The target is small ribosomal subunit protein uS15, a compact helical protein that binds ribosomal RNA.

Target sequence: MSLDTTEKQQLINANQTHGTDTGSVEVQVAMLSERITKLSSHLQENKHDFSSRQGLLKMIGRRKRLLSYVRGKSEQRYNGLITKLGIRG

The binder is a nanobody, with this starting sequence: QVQLQESGGGLVQAGGSLRLSCAASRSIDSMFGVNWYRQPPGMQRELVATIRAYGIIKYADSVKGRFTISRDRARNTVYLQMNSLKPEDTGVYYCNAINLSLEGPGQYHYWGQGTQVTVSS

Folding the sequences together gives this model.
Amino acid sequence: MSLDTTEKQQLINANQTHGTDTGSVEVQVAMLSERITKLSSHLQENKHDFSSRQGLLKMIGRRKRLLSYVRGKSEQRYNGLITKLGIRG
Amino acid sequence: QVQLQESGGGLVQAGGSLRLSCAASRSIDSMFGVNWYRQPPGMQRELVATIRAYGIIKYADSVKGRFTISRDRARNTVYLQMNSLKPEDTGVYYCNAINLSLEGPGQYHYWGQGTQVTVSS
Repeated sequence: MSLDTTEKQQLINANQTHGTDTGSVEVQVAMLSERITKLSSHLQENKHDFSSRQGLLKMIGRRKRLLSYVRGKSEQRYNGLITKLGIRG
Repeated sequence: QVQLQESGGGLVQAGGSLRLSCAASRSIDSMFGVNWYRQPPGMQRELVATIRAYGIIKYADSVKGRFTISRDRARNTVYLQMNSLKPEDTGVYYCNAINLSLEGPGQYHYWGQGTQVTVSS
């Protein structure tokens, strides 16, 4: 589930906007996408870890809400983000 | 649909080098990640190297320091430079590209046909 320090810094550096806020929506979506990928892989090997499956569903829901927020602000920003992260509908 | 085509495999002596290429029919910049897998004779596929969106790169322990994954955006191609090859590196090497699902935990996987690498002692 967790990202190591190096992965975290790489995602922050690649997704930083020009503001001072390291918690930008783009950074959050990128971090969630990596966490979702790692947790999905874990669950393929540990199918009965129901606690981790619940966490996975929560992270997917959070990512969807953040993406919906971005889309509400700007369709162009949304399209750029999903393309950059390789997300398909 | 993404189509992937591997090339660059062949026969090489131990200690030698090969560069594998994975040409994609769509921009690799729109992929969450591109991976190289290998399948040694009689064994399951194993992950060798990955390059993710934003430049995250990871390697299997068995190839660290010897293999380098990279991408050429202009040619829409991912490379695997393999140096200091060993007989245990023998196998079919596959390129794999991934997109994430918007709606769930699933991923869209795209696979090439594979390219044979044979390292003689």

The site on the target spans several helices, including the stretches Glu7 to Leu11, Ser33 to Glu45 and Leu56 to Arg71, and extends to the C-terminal tail, Gly86 to Gly89. Residues are numbered sequentially along each chain, without an antibody numbering scheme. All structures here are computed, so every effect on binding is a prediction rather than a measurement. Each mutant is made from, and compared with, the best design so far, called the baseline.

## Mutant 1

What happens when p.Arg52Asp reverses a charge in the binder's CDR2?

Result: The edit is expected to reduce affinity greatly, and it is dropped. In the baseline, Arg52 forms a salt bridge with target Glu34. Aspartate would put a negative charge near that glutamate, a likely cause of the loss, although the mutant cannot be placed reliably on the target.

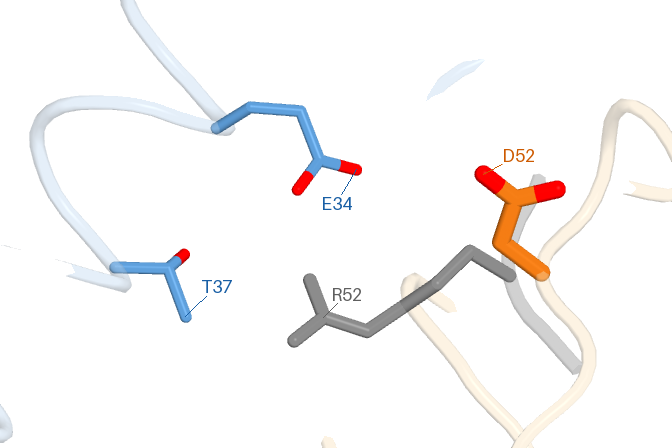
The p.Arg52Asp mutant laid onto the baseline pose near target Glu34 and Thr37, with the old side chain gray, the new one orange and target residues blue. The close-ups each come from a single predicted structure, whose polar contacts are dashed; the text goes by what most predictions agree on, which may be fewer bonds.

## Mutant 2

Does adding a hydroxyl in CDR1, through p.Phe32Tyr, make a difference?

Result: Predicted affinity stays about the same, so the baseline stands. Phe32 rests against target Ser33, Glu34, Thr37 and Leu85, whereas Tyr32 hydrogen-bonds to Glu34. The polar gain may simply offset the lost packing.

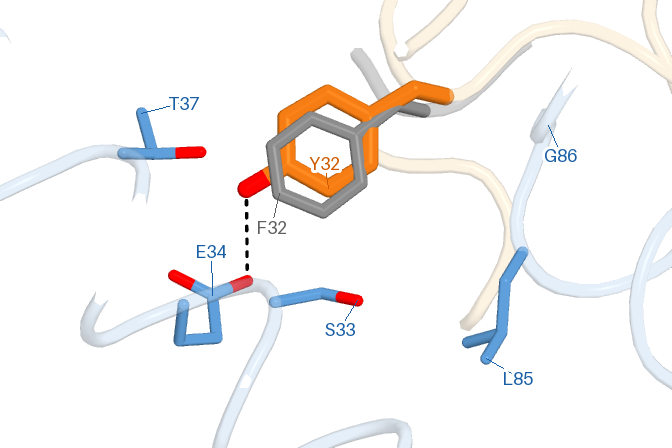
The p.Phe32Tyr edit beside target Ser33, Glu34, Thr37 and Leu85.

## Mutant 3

In CDR3, p.Leu102Ile moves the branch point of a side chain. What follows?

Result: No real change in affinity is expected, and leucine stays. Both residues lie against target Ile87 and Gly89 and make a main-chain hydrogen bond with Arg88. Isoleucine also packs against target Leu67 and Arg88, without evident benefit.

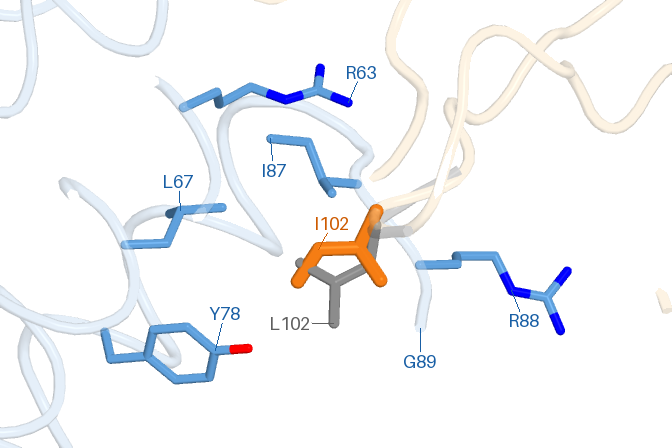
The p.Leu102Ile edit among target Leu67, Ile87, Arg88 and Gly89.

## Mutant 4

How does the binder fare with p.Leu100Lys and p.Tyr110Phe together in CDR3?

Result: This pair is expected to reduce affinity sharply, and neither edit is kept. Leu100 nestles against target Ser33 and Ile87 while its backbone bonds to those of Gly86 and Arg88. Binder Tyr110 hydrogen-bonds to target Arg88.

Lysine may be poorly tolerated near the target's arginines, and phenylalanine lacks tyrosine's hydrogen-bonding hydroxyl. The mutant has no dependable modelled pose, however, and the loss cannot be assigned to either edit.

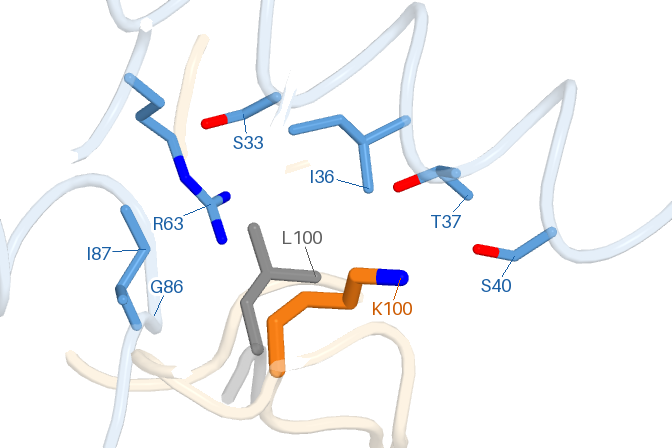
The p.Leu100Lys edit with target Ser33, Arg63, Gly86 and Ile87.

## Mutant 5

What does a larger ring, p.Tyr54Trp, do in CDR2?

Result: Affinity is expected to hold steady, leaving the baseline as it is. Tyr54 contacts target Leu11, Ala14, Asn15, Lys84 and Leu85. Tryptophan exchanges Asn15 and Lys84 for Ala30 and Glu34, hydrogen-bonding to the latter, and binder Ile56 also reaches that glutamate. It appears to be an even trade.

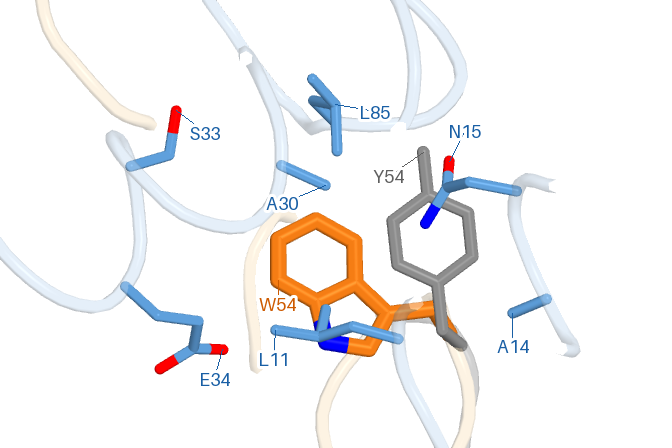
The p.Tyr54Trp edit near target Leu11, Ala14, Ala30, Glu34 and Leu85.

## Mutant 6

What is the effect of combining p.Leu100His and p.Gln107Val in CDR3?

Result: Together they are expected to enhance affinity, and both enter the baseline. His100 keeps leucine's contacts with target Ser33 and Ile87 and the backbone bond to Arg88. It adds packing against target Ile36 and Arg63, plus hydrogen bonds to Thr37 and Arg63. Where Gln107 only grazes target Thr37, Val107 sits against Ile36 and Ser40.

The binder also shifts: its Lys58 pairs with target Asp4, its Ile98 meets target Thr37, and its His109 hydrogen-bonds to target Ser40. Binder Asn99 loses its hold on target Gly86 and Arg88. A polar ring plausibly suits this partly polar surface, as valine suits the target's Ile36, but neither edit is tested alone.

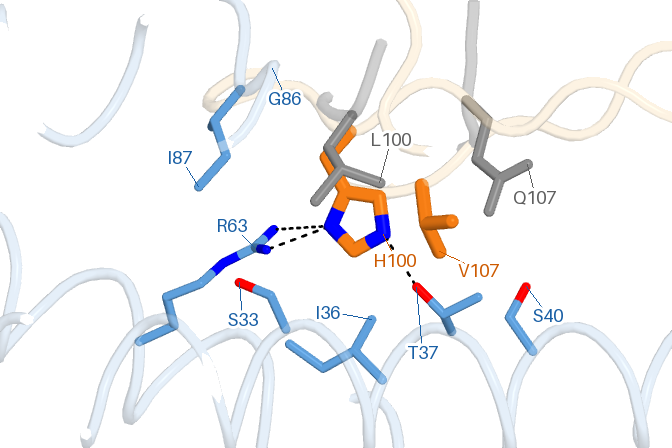
The p.Leu100His and p.Gln107Val edits with target Ser33, Ile36, Thr37, Ser40 and Arg63.

## Mutant 7

Does restricting the CDR2 backbone with p.Ala53Pro matter?

Result: The prediction is for much the same affinity, and alanine remains. Ala53 has no consistent partner, and proline only brushes target Lys84 and Leu85. Neighboring binder Tyr54 picks up target Ala14, apparently to little effect.

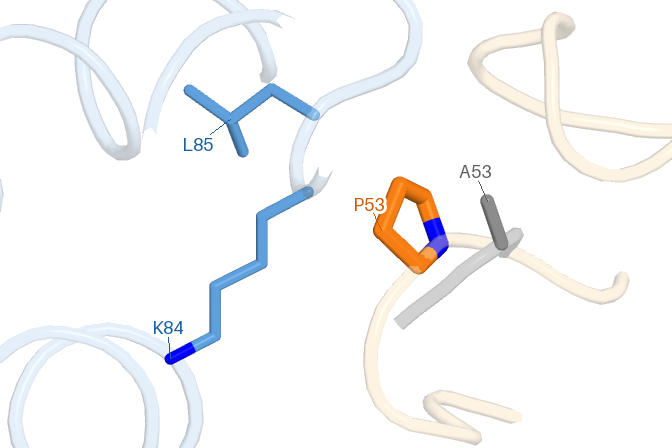
The p.Ala53Pro edit beside target Lys84 and Leu85.

## Mutant 8

What comes of pairing p.Phe32Tyr in CDR1 with p.Gly106Glu in CDR3?

Result: Expected affinity is essentially unchanged, so neither edit is carried forward. Tyr32 retains packing against target Ser33, Glu34 and Thr37, reaches Ile87, and adds hydrogen bonds to Glu34 and the Gly86 backbone. Glu106 loses glycine's backbone bond to target Arg63.

Among other rearrangements, binder His100 and Leu102 give up their main-chain bonds to target Arg88, with His100 bonding to target Gly89 instead. Gains and losses may cancel.

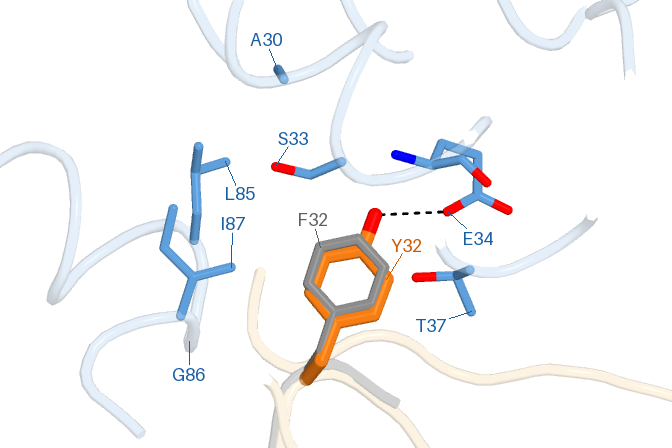
The p.Phe32Tyr edit with target Ser33, Glu34, Thr37, Gly86 and Ile87.

## Mutant 9

How does the CDR1 edit p.Met31Leu affect binding?

Result: It is expected to leave affinity about where it is and is not adopted. Met31 makes no lasting contact, and leucine merely skims target Gly86. The salt bridge from binder Lys58 to target Asp4 disappears, suggesting that this pairing contributes little.

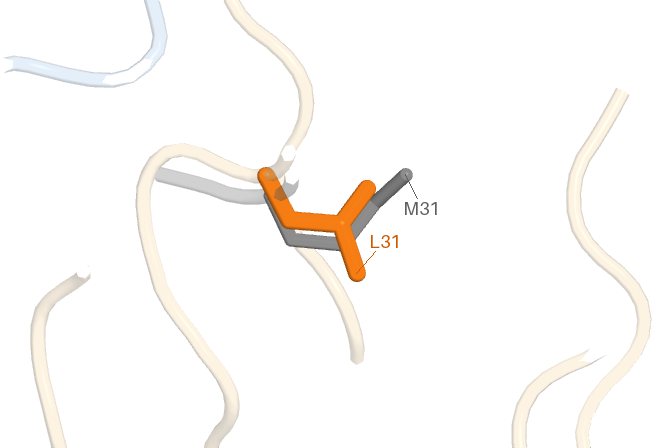
The p.Met31Leu edit, with no target residue near enough to draw.

## Mutant 10

What does p.Gly106Glu do in CDR3 on its own?

Result: Little difference in affinity is predicted, and glycine stays. The backbone bond to target Arg63 is lost again, and glutamate finds no stable partner. As the pose shifts, binder Phe32, Arg52 and Ile56 gain contacts with target Leu85, Met1 and Glu7, respectively, while binder Lys58 and Ile98 part from target Asp4 and Thr37. The interface seems able to absorb the edit by resettling.

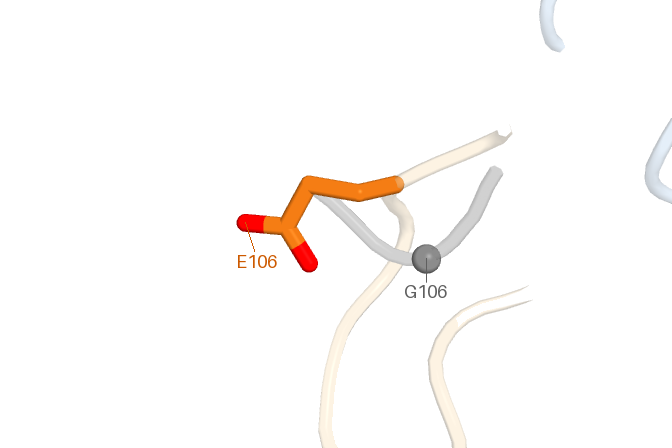
The p.Gly106Glu edit, with the old binder laid onto the new pose and no target residue close enough to show.

## Mutant 11

What happens when p.Leu102Phe puts an aromatic ring in CDR3?

Result: Affinity is expected to be similar, so the baseline keeps leucine. Phenylalanine preserves the backbone bond to target Arg88 and the contact with Gly89 but no longer lies against Ile87. Its extra bulk finds no new partner.

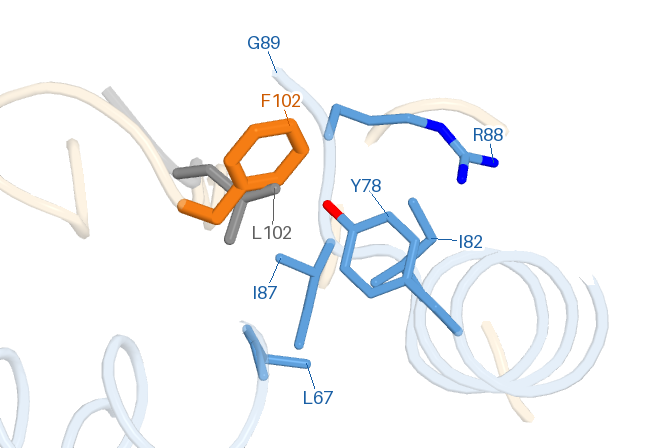
The p.Leu102Phe edit among target Leu67, Tyr78, Ile87, Arg88 and Gly89.

## Mutant 12

How do p.Ala53Pro in CDR2 and p.Glu103Asn in CDR3 perform together?

Result: The pair is expected to be neutral for affinity and is set aside. Binder position 53 makes no regular contact in either form, and both residues at 103 only graze target Gly89. New contacts from binder Leu102 to target Ile82 and from framework Trp111 to target Gln44 bring no apparent advantage.

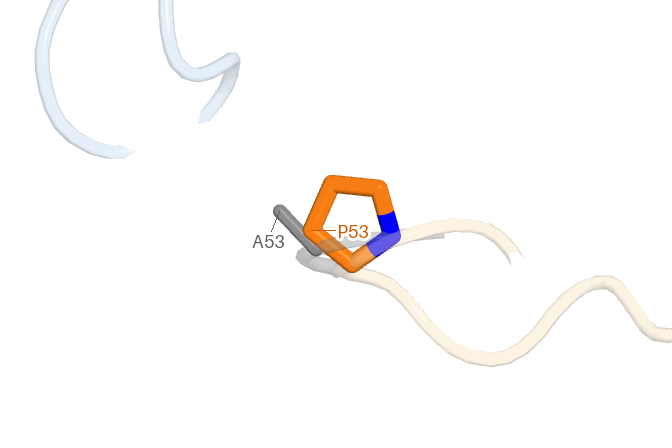
The p.Ala53Pro edit, with no target residue within drawing distance.

## Mutant 13

Does lengthening a polar CDR1 side chain with p.Ser30Gln change anything?

Result: Predicted affinity hardly moves, and serine is retained. Both residues make only glancing contact with target Gly86 and Arg88, so glutamine's longer reach appears to go unused.

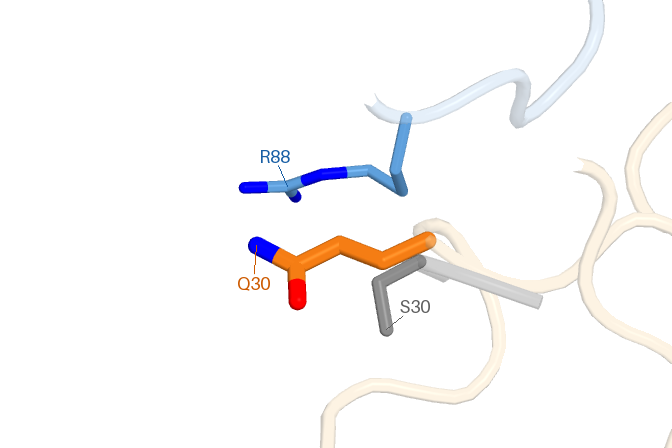
The p.Ser30Gln edit near target Arg88.

## Mutant 14

In CDR3, p.Asn99Asp adds a negative charge with little change in shape. What is the outcome?

Result: The edit is expected to enhance affinity and joins the baseline. Asn99 scarcely reaches target Gly86 and Arg88, whereas Asp99 lies against Arg88 and forms a salt bridge with it. Matching that positive charge is the likeliest explanation. Binder Phe32 also gains a backbone bond to target Gly86, and binder His109 a hydrogen bond to target Gln44.

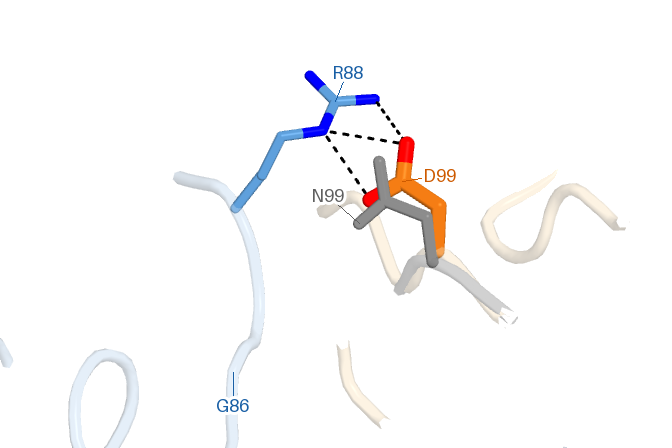
The p.Asn99Asp edit beside target Gly86 and Arg88.

## Mutant 15

What if p.Phe32Tyr in CDR1 is combined with p.Pro105Val in CDR3?

Result: No appreciable change in affinity is expected, and neither edit is kept. Tyr32 again hydrogen-bonds to target Glu34, while binder Arg52 stops packing against that residue, perhaps offsetting the gain. Valine at 105, like proline, only brushes target Ile60. Elsewhere, binder Val107 reaches target Leu56, and binder His109 loses its bond to target Gln44.

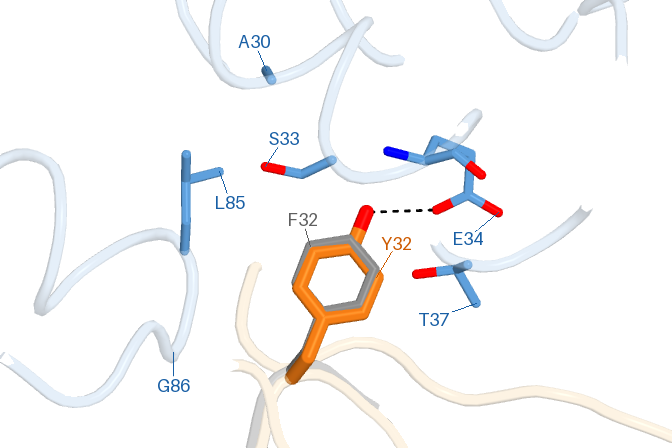
The p.Phe32Tyr edit with target Ser33, Glu34, Thr37 and Gly86.

## Mutant 16

How does the binder respond to p.Leu102Tyr in CDR3?

Result: Enhanced affinity is expected, making this mutant the baseline. Tyrosine keeps the backbone bond to target Arg88 and the contacts with Leu67 and Gly89, gives up Ile87, and reaches Lys64 and Tyr78. Around it, binder Ser101 settles against target Arg88, binder Glu103 forms a salt bridge with target Lys64, and the binder's Gly106 backbone bonds to target Arg63. Binder His109 loses its bond to target Gln44.

Since phenylalanine brings no predicted gain here, a ring alone may be insufficient, and tyrosine's longer, polar tip may better suit this partly charged surface. That inference is tentative, because phenylalanine is tested on an earlier baseline.

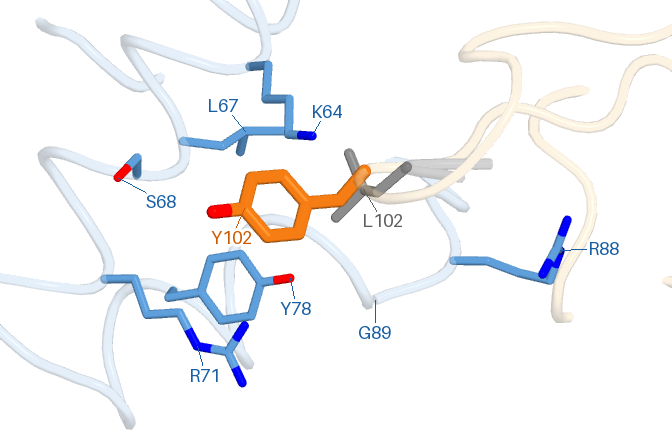
The p.Leu102Tyr edit among target Lys64, Leu67, Tyr78, Arg88 and Gly89.

## Mutant 17

What follows when p.Tyr54Leu removes an aromatic ring from CDR2?

Result: Affinity is expected to stay roughly level, and tyrosine remains. Leucine still rests against target Lys84 and Leu85 but loses the Leu11 contact and the hydrogen bond to Glu34. Those interactions therefore seem dispensable.

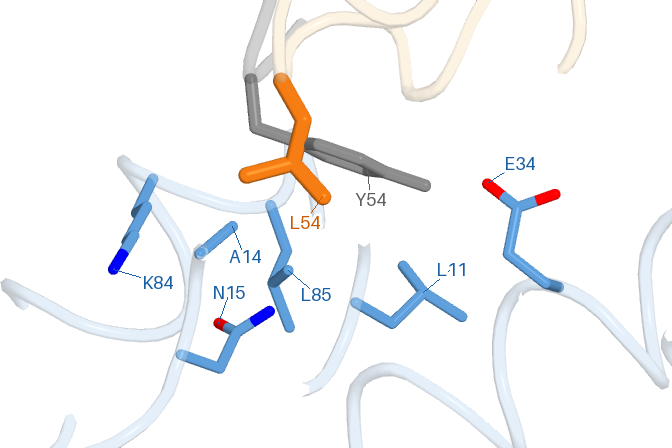
The p.Tyr54Leu edit near target Leu11, Glu34, Lys84 and Leu85.

## Mutant 18

What does p.Ile56Pro do in CDR2?

Result: The expected effect on affinity is negligible, so the baseline is unchanged. Ile56 leans against target Gln10, while proline has no persistent contact. This suggests that the position contributes little.

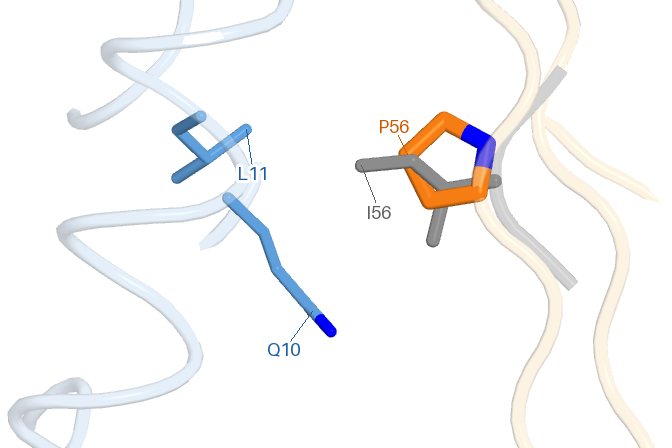
The p.Ile56Pro edit beside target Gln10 and Leu11.

## The resulting design

The best design overall is mutant 16, which carries p.Asn99Asp, p.Leu100His, p.Leu102Tyr and p.Gln107Val. Together, these CDR3 edits are expected to enhance affinity greatly over the starting nanobody, and the interface is modelled with confidence.

Final sequence: QVQLQESGGGLVQAGGSLRLSCAASRSIDSMFGVNWYRQPPGMQRELVATIRAYGIIKYADSVKGRFTISRDRARNTVYLQMNSLKPEDTGVYYCNAIDHSYEGPGVYHYWGQGTQVTVSS

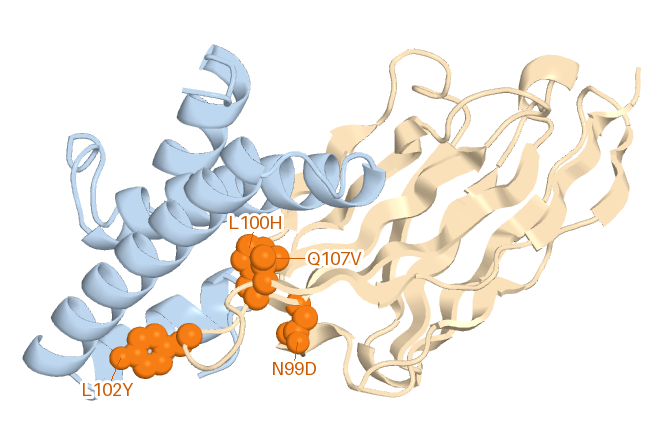
The whole final complex, with the target pale blue, the binder pale orange and side chains that differ from the start as orange spheres.

## What this target wants from a binder

The predictions favor a CDR3 that bonds backbone to backbone with target Arg88, through binder positions 100 and 102, while its side chains reach the nearby helices. They favor aspartate at binder position 99 to pair with that arginine, and tyrosine at 102 to span target Lys64, Leu67 and Tyr78. Histidine at binder position 100 and valine at 107 are favored as a pair, supplying hydrogen bonds to target Thr37 and Arg63 and packing around Ile36.

Outside CDR3, the predictions support keeping binder Arg52 opposite target Glu34. Phenylalanine and tyrosine serve about equally at binder position 32, as do tyrosine, tryptophan and leucine at 54. The edits tried at peripheral binder positions 30, 31, 53, 56 and 106 offer no predicted gain.

The predictions argue against aspartate at binder position 52, and against combining lysine at 100 with phenylalanine at 110. Both may bring like charges together across the interface.